Designing a nanobody against a MarR family regulator

The surface this nanobody covers combines loop backbone, small hydrophobic side chains and acidic residues on neighboring helices. It belongs to a DNA-binding MarR family transcriptional regulator from Actinomycetes.

Target sequence: MTSPAPDLATNLRVATLRLSRRLRRELVSSCTESQYAVLAALVHVGPLSPGELAERERVQAPSMTRTVAALEDVGLVARTKHPTDGRGVVVTITDAGREVVAETKRRRNAWLNQALAGLSEDERDTVARAAEILRRMTEG

Starting nanobody: QLQLVESGGGLVQAGGSMRLSCAASRNVGFILLGWHRQAPGKQRELVAKIVVTQTTYADSVKGRFTISRDNTKNTVYLQMNSLKVEDTAVYYCAAYELSPKETYWGQGTQVTVSS

The predicted pose of the binder on its target:
């Protein structure tokens, strides 16, 4: 008697979600994944309006407003006047916010490097190729 | 349940120096941390804040106070130099949670600067 093996989609979903949960443990402790995503977007793209952030993160505008307010209250972002829309605002990252992103990356990579060190050379090669494929699948 | 315990306060003459310490009950190496103070009859105000290595100071203490942390001891410090009578206050250590948004406070330590 054999049990059906999970298909590739199931295995991929479970594995990637578990990896994501493990990497979440390396966030700066006062920061959620949603809050981190905002900081990372501002580092990568530069200043964005709350509406642009909401679209980018695929969340409703009230949720993004709360996220930005929480980050601004502790000094990780700032809201300033939109340079060309007098009624609008843009969200900019502060030096403290940049440091949160950099430290989170450092901690996540430190854990990943330790985990990768326990793999065989063939396994590391396979993970490297898988990472490239996953990046293509999610970037569109 | 994060617990914060301040120490190092007391009486000091104007122009003097003092170092406050805040010991945390667990690892705070990657938590947003700060010091606040409350003078008699006034609202509690931010004195200094540290995020990883980035520091922010109230204008009234810039150049005189330095916040730092020692992650191996789970401790944050406030070095206070060139103290003024106006620095007299209860000083509170704070840790900031972003979600839910909460601030954890220590019990406070009295700093009294005499002329």
């Amino acid at each position: 008697m054999t049990s059906p093996a999970p298909d590739l989609a199931t295995n991929l979903r479970v594995a990637t979600l578990r990896l994501s949960r493990r990497l979440r443990r390396e966030l700066v402790s006062s920061c959620t994944e949603s809050q981190y995503a905002v900081l990372a977007a501002l580092v990568h793209v530069g200043p964005l309006s709350p509406g642009e952030l909401a679209e980018r993160e695929r969340v409703q505008a009230p949720s993004m407003t709360r996220t930005v307010a929480a980050l601004e209250d502790v000094g990780l972002v700032a809201r300033t006047k939109h340079p060309t829309d007098g009624r609008g605002v843009v969200v900019t990252i502060t030096d403290a916010g940049r440091e949160v992103v950099a430290e989170t990356k450092r901690r996540r990579n430190a854990w990943l490097n330790q985990a990768l060190a326990g793999l065989s050379e063939d396994e590391r090669d396979t993970v490297a190729r898988a990472a490239e494929i996953l990046r293509r699948m999610t970037e569109g | 349940q994060l617990q914060l315990v301040e120490s190092g306060g007391g009486l000091v003459q104007a122009g003097g120096s003092m170092r406050l310490s805040c010991a945390a009950s667990r690892n705070v190496g990657f938590i947003l941390l700060g010091w606040h103070r409350q003078a008699p009859g006034k609202q509690r105000e931010l004195v200094a804040k540290i995020v990883v290595t980035q520091t922010t100071y109230a204008d009234s203490v810039k150049g005189r106070f330095t916040i730092s942390r020692d992650n191996t001891k789970n401790t944050v410090y406030l070095q206070m130099n060139s103290l003024k009578v106006e620095d007299t206050a209860v000083y509170y250590c704070a840790a900031y949670e972003l979600s839910p948004k909460e601030t954890y406070w220590g019990q406070g330590t009295q700093v009294t600067v005499s002329s």

All structures and outcomes here are model predictions, and experiments might show something different. Numbering runs sequentially along each chain, without an antibody scheme.

At the start, the binder's CDR1 loop sets F30 against target V28, E103 and R107. In CDR2, V51 touches target L76 and A96, while positions 52 to 54 meet target E99. In CDR3, L98 lies against target C31 and V74. Each mutant is made from, and compared with, the best design so far, called the incumbent.

1. Changing V to L at position 51 and L to N at position 98 is favored by the calculation, and both changes carry forward. The binder shifts: L51 keeps target L76 and trades A96 for S30 and V74. Position 98 leaves target V74 and Q35, instead hydrogen bonding to the backbone of S29 and S30, a natural setting for a small polar residue. Binder F30 gains target E99 and V100 but loses R107. Neither change can take sole credit.

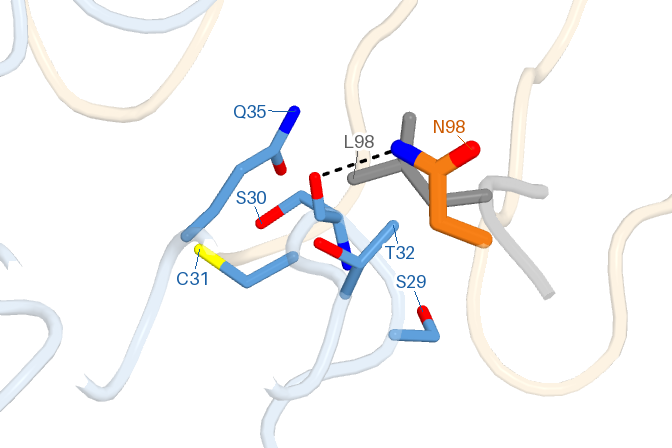
L to N at position 98, with the old binder overlaid on the new pose, the old side chain gray, the new orange, and target S29, S30, C31, T32 and Q35 blue. These views use one predicted model apiece and draw its polar contacts as dashes; the discussion ignores those that don't recur across predictions.

2. With Q to H at position 54 and Y to D at position 57, both in CDR2, the mutant outperforms in silico and becomes the incumbent. Q54 touches target G75 and A96, whereas H54 lies against V74 and G75. The flat ring may fit this helix end better, although position 57 could contribute despite having no lasting target contact.

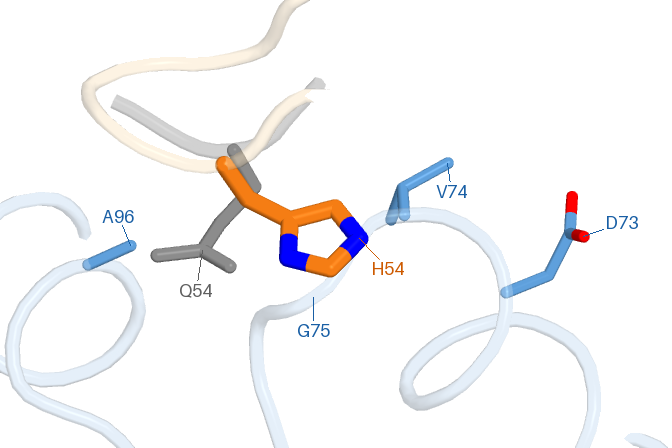
Q to H at position 54, beside target D73, V74, G75 and A96.

3. G to Y at position 29 is superior by the score and is kept. Glycine makes no stable contact from this CDR1 site, while tyrosine rests against target E99 and hydrogen bonds to it. The added surface and bond apparently outweigh a lost backbone hydrogen bond between binder S99 and target S29.

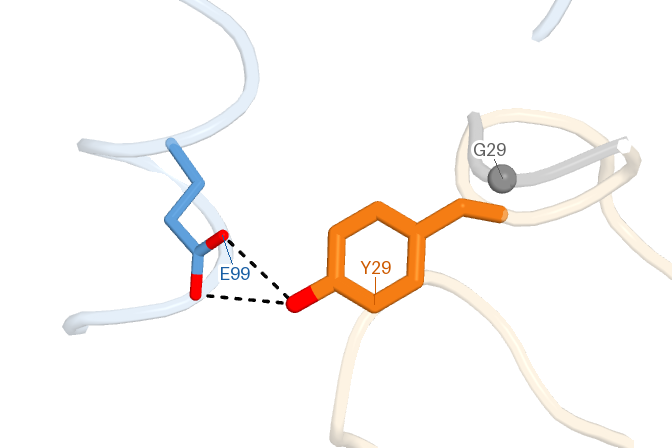
G to Y at position 29, beside target E99.

4. The calculation strongly disfavors F to D at position 30 with K to I at position 49. In the incumbent, F30 nestles among target V28, E99, V100 and E103, and K49 in CDR2 forms a salt bridge with target D73. The mutant cannot be placed reliably. Putting a negative charge near glutamates and removing the salt bridge are both plausible causes.

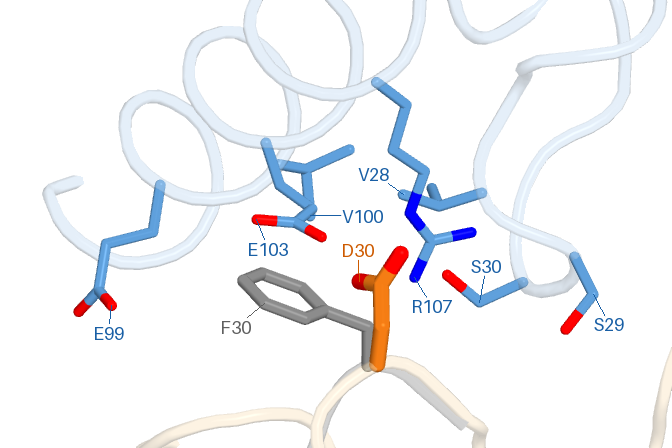
F to D at position 30, overlaid on the earlier pose, near target V28, E99, V100 and E103.

5. A mutant carrying N to E at position 98 and S to G at position 99 underperforms in silico. Both new residues hydrogen bond through their backbones to target S29, but the bond from the N98 side chain to the target S30 backbone disappears. Glutamate lacks asparagine's hydrogen bond donor, and glycine may loosen CDR3; either could matter.

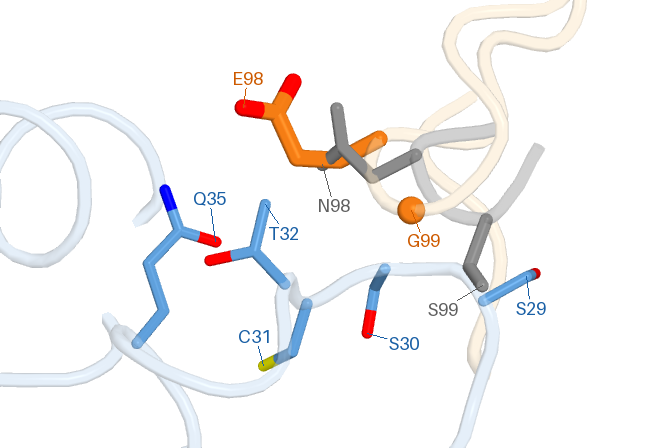
N to E at position 98 and S to G at position 99, along target S29 to T32.

6. F to Y at position 30 plus H to D at position 54 is far inferior by the score. Both positions retain their target partners, and binder S99 even gains hydrogen bonds, so the contacts do not explain the result. A partly buried hydroxyl, or extra negative charge near an acidic surface, might be costly.

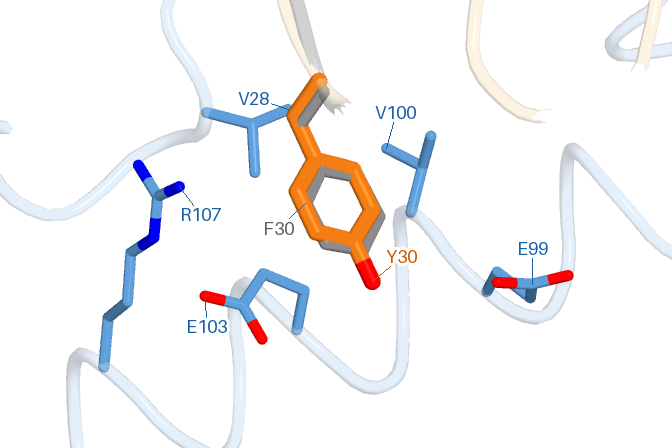
F to Y at position 30, among target V28, E99, V100, E103 and R107.

7. Pairing Y to R at position 29 with H to Q at position 54 is disfavored by the calculation. R29 replaces tyrosine's packing and hydrogen bond with a salt bridge to target E99, while Q54 exchanges target V74 for A96. The charge pair seems insufficient to replace what the rings provide.

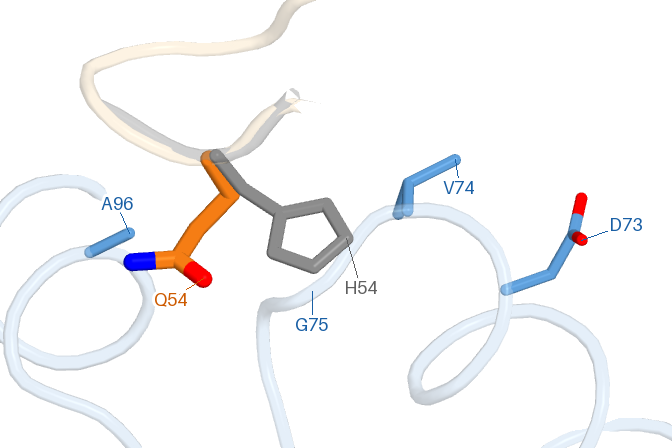
H to Q at position 54, near target V74, G75 and A96.

8. T to M at position 53 with E to S at position 97 is about level by the score, so the incumbent stays. Where threonine only grazes the target helix, methionine reaches D95, A96 and E99. Meanwhile, the shorter S97 loses the hydrogen bond to target S29. Gain and loss may cancel, or both may be small.

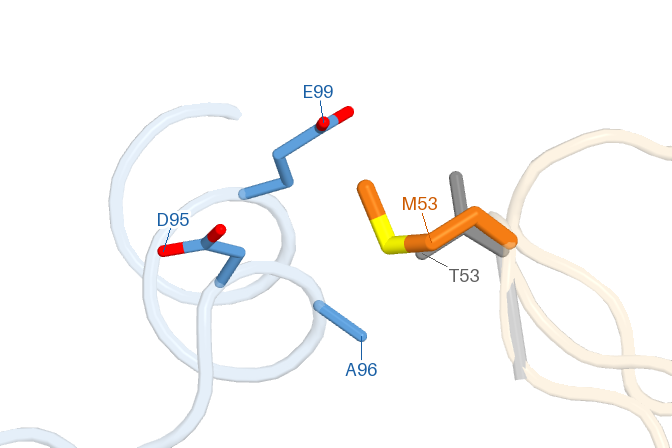
T to M at position 53, beside target D95, A96 and E99.

9. Y to L at position 96 performs much like the incumbent in silico and is not kept. Neither side chain at this CDR3 site holds a contact with the target, which probably explains the tolerance.

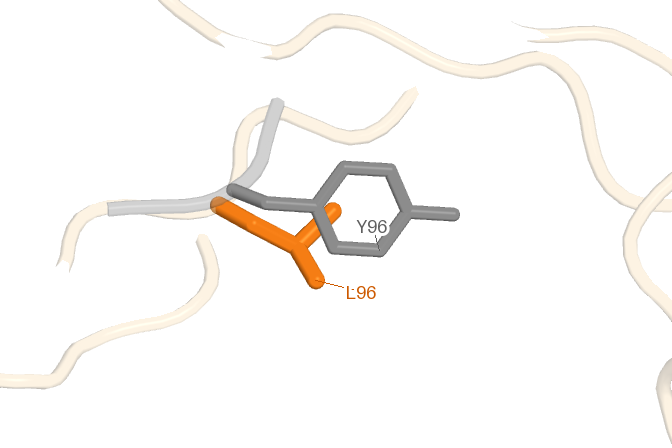
Y to L at position 96, with no target residue near enough to show.

10. V to F at position 52 underperforms in silico. The ring keeps valine's contacts with target A96 and E99 and adds V100, while binder H54 and T56 gain hydrogen bonds to the target D73 backbone. However, binder F30 loses target V100, and N98 no longer packs against target S30. Extra bulk here appears to disturb more useful contacts nearby.

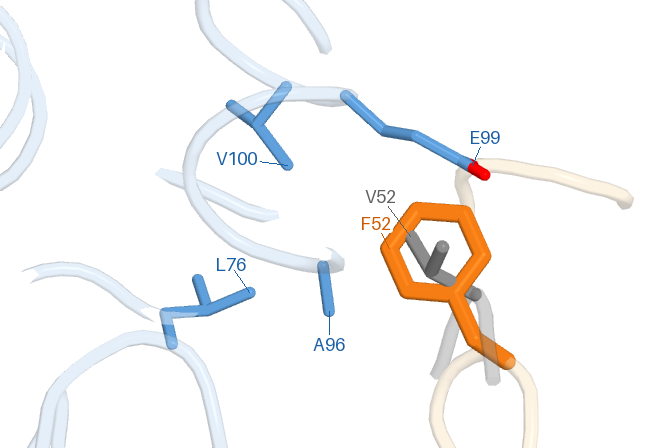
V to F at position 52, near target L76, A96, E99 and V100.

11. Combining F to R at position 30 with K to Y at position 49 is heavily disfavored by the calculation. No dependable binding arrangement emerges. Despite the nearby glutamates, arginine may be a poor substitute for a ring against target V28 and V100, and tyrosine cannot preserve the salt bridge to target D73.

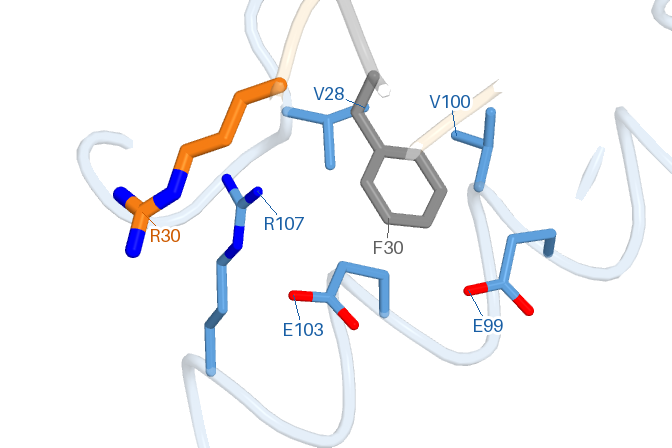
F to R at position 30, with target V28, E99, V100, E103 and R107.

12. Y to S at position 29 together with L to T at position 51 is much inferior by the score. The model cannot settle on a placement, so the new contacts are unknown. Both side chains shrink, presumably giving up tyrosine's reach to target E99 and leucine's hydrophobic cover of target V74 and L76.

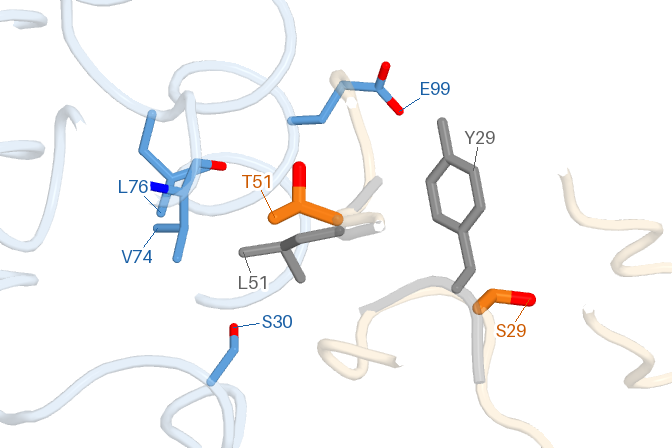
Y to S at position 29 and L to T at position 51, overlaid on the earlier pose, with target S30, V74, L76 and E99.

13. F to L at position 30 underperforms by a wide margin in silico. Leucine still touches target V28 and E103 and keeps the backbone hydrogen bond to S30, but misses E99 and V100. Binder V52 also loses target E99. This isolated change suggests that hydrophobicity alone is insufficient, and that phenylalanine's size and shape matter.

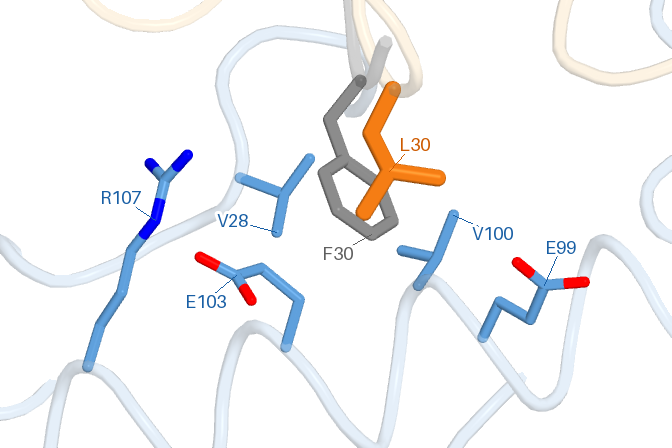
F to L at position 30, among target V28, E99, V100, E103 and R107.

14. The calculation sharply disfavors F to K at position 30 with N to H at position 98. The modelled complex is too uncertain to assign contacts. Lysine brings charge to the ring's site beside the target valines, and histidine may not reproduce asparagine's bond to the target S30 backbone. Their effects cannot be separated.

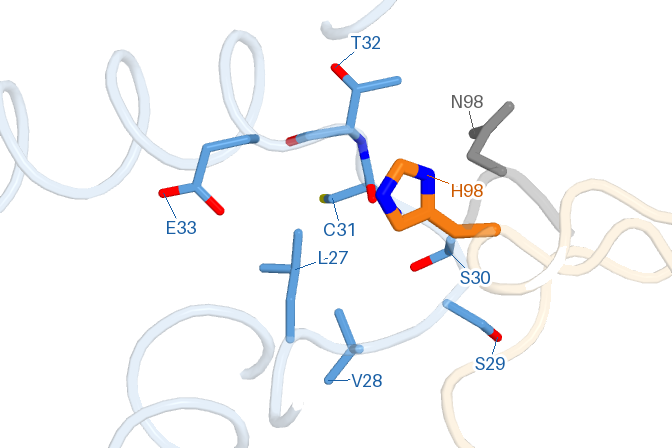
N to H at position 98, overlaid on the earlier pose, along target L27 to E33.

15. With V to K at position 52 and N to Y at position 98, the mutant is far inferior by the score. K52 adds a salt bridge to target E99, but binder Y29 stops packing there. Y98 retains the backbone pairing with target S29 and loses the hydrogen bond to S30. Larger residues may fit poorly at either site, even with a complementary charge.

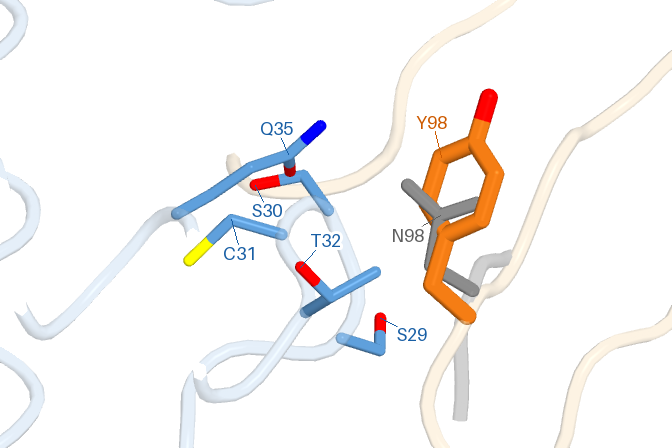
N to Y at position 98, beside target S29, S30, C31, T32 and Q35.

16. L to R at position 51 is strongly disfavored by the calculation. Leucine sits against target S30, V74 and L76, whereas arginine yields no trustworthy pose. This largely hydrophobic patch probably cannot accommodate a long, charged side chain.

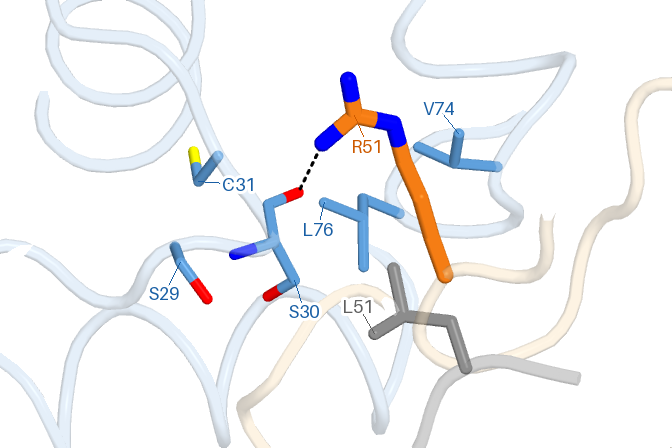
L to R at position 51, near target S30, V74 and L76.

17. L to V at position 51 with H to T at position 54 underperforms in silico. T54 keeps histidine's partners, target V74 and G75. The shorter V51 loses target L76 and only brushes S30 and V74, and binder N98 stops packing against target S30. The contacts point to leucine's reach as useful, though position 54 may share responsibility.

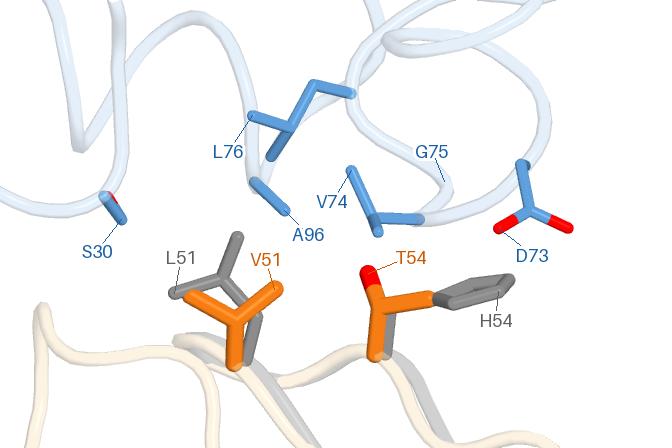
L to V at position 51 and H to T at position 54, with target S30, V74, G75 and L76.

The best design overall is mutant 3. It carries G to Y at position 29, V to L at 51, Q to H at 54, Y to D at 57 and L to N at 98. It far outperforms the starting nanobody in silico, and its interface is predicted with confidence.

Final nanobody: QLQLVESGGGLVQAGGSMRLSCAASRNVYFILLGWHRQAPGKQRELVAKILVTHTTDADSVKGRFTISRDNTKNTVYLQMNSLKVEDTAVYYCAAYENSPKETYWGQGTQVTVSS

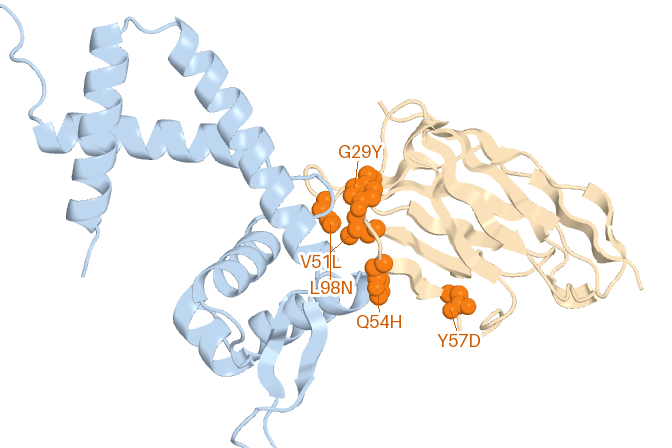
The final complex, with the target pale blue, the binder pale orange and side chains that differ from the start as orange spheres.

Against this target, the predictions favor a hydrophobic center with well-placed polar contacts around it. The clearest preferences are phenylalanine at binder position 30, against target V28 and V100, and leucine at 51, across target V74 and L76. Tyrosine at 29 and a compact valine at 52 suit the helix around target E99. Evidence from paired changes also supports asparagine at 98 for the target's loop backbone, histidine at 54 beside target V74 and G75, and, more tentatively, lysine at 49 opposite target D73.

The predictions argue against charged or smaller residues at binder positions 30 and 51, extra bulk at 52 or 98, and giving up close packing for a salt bridge to target E99.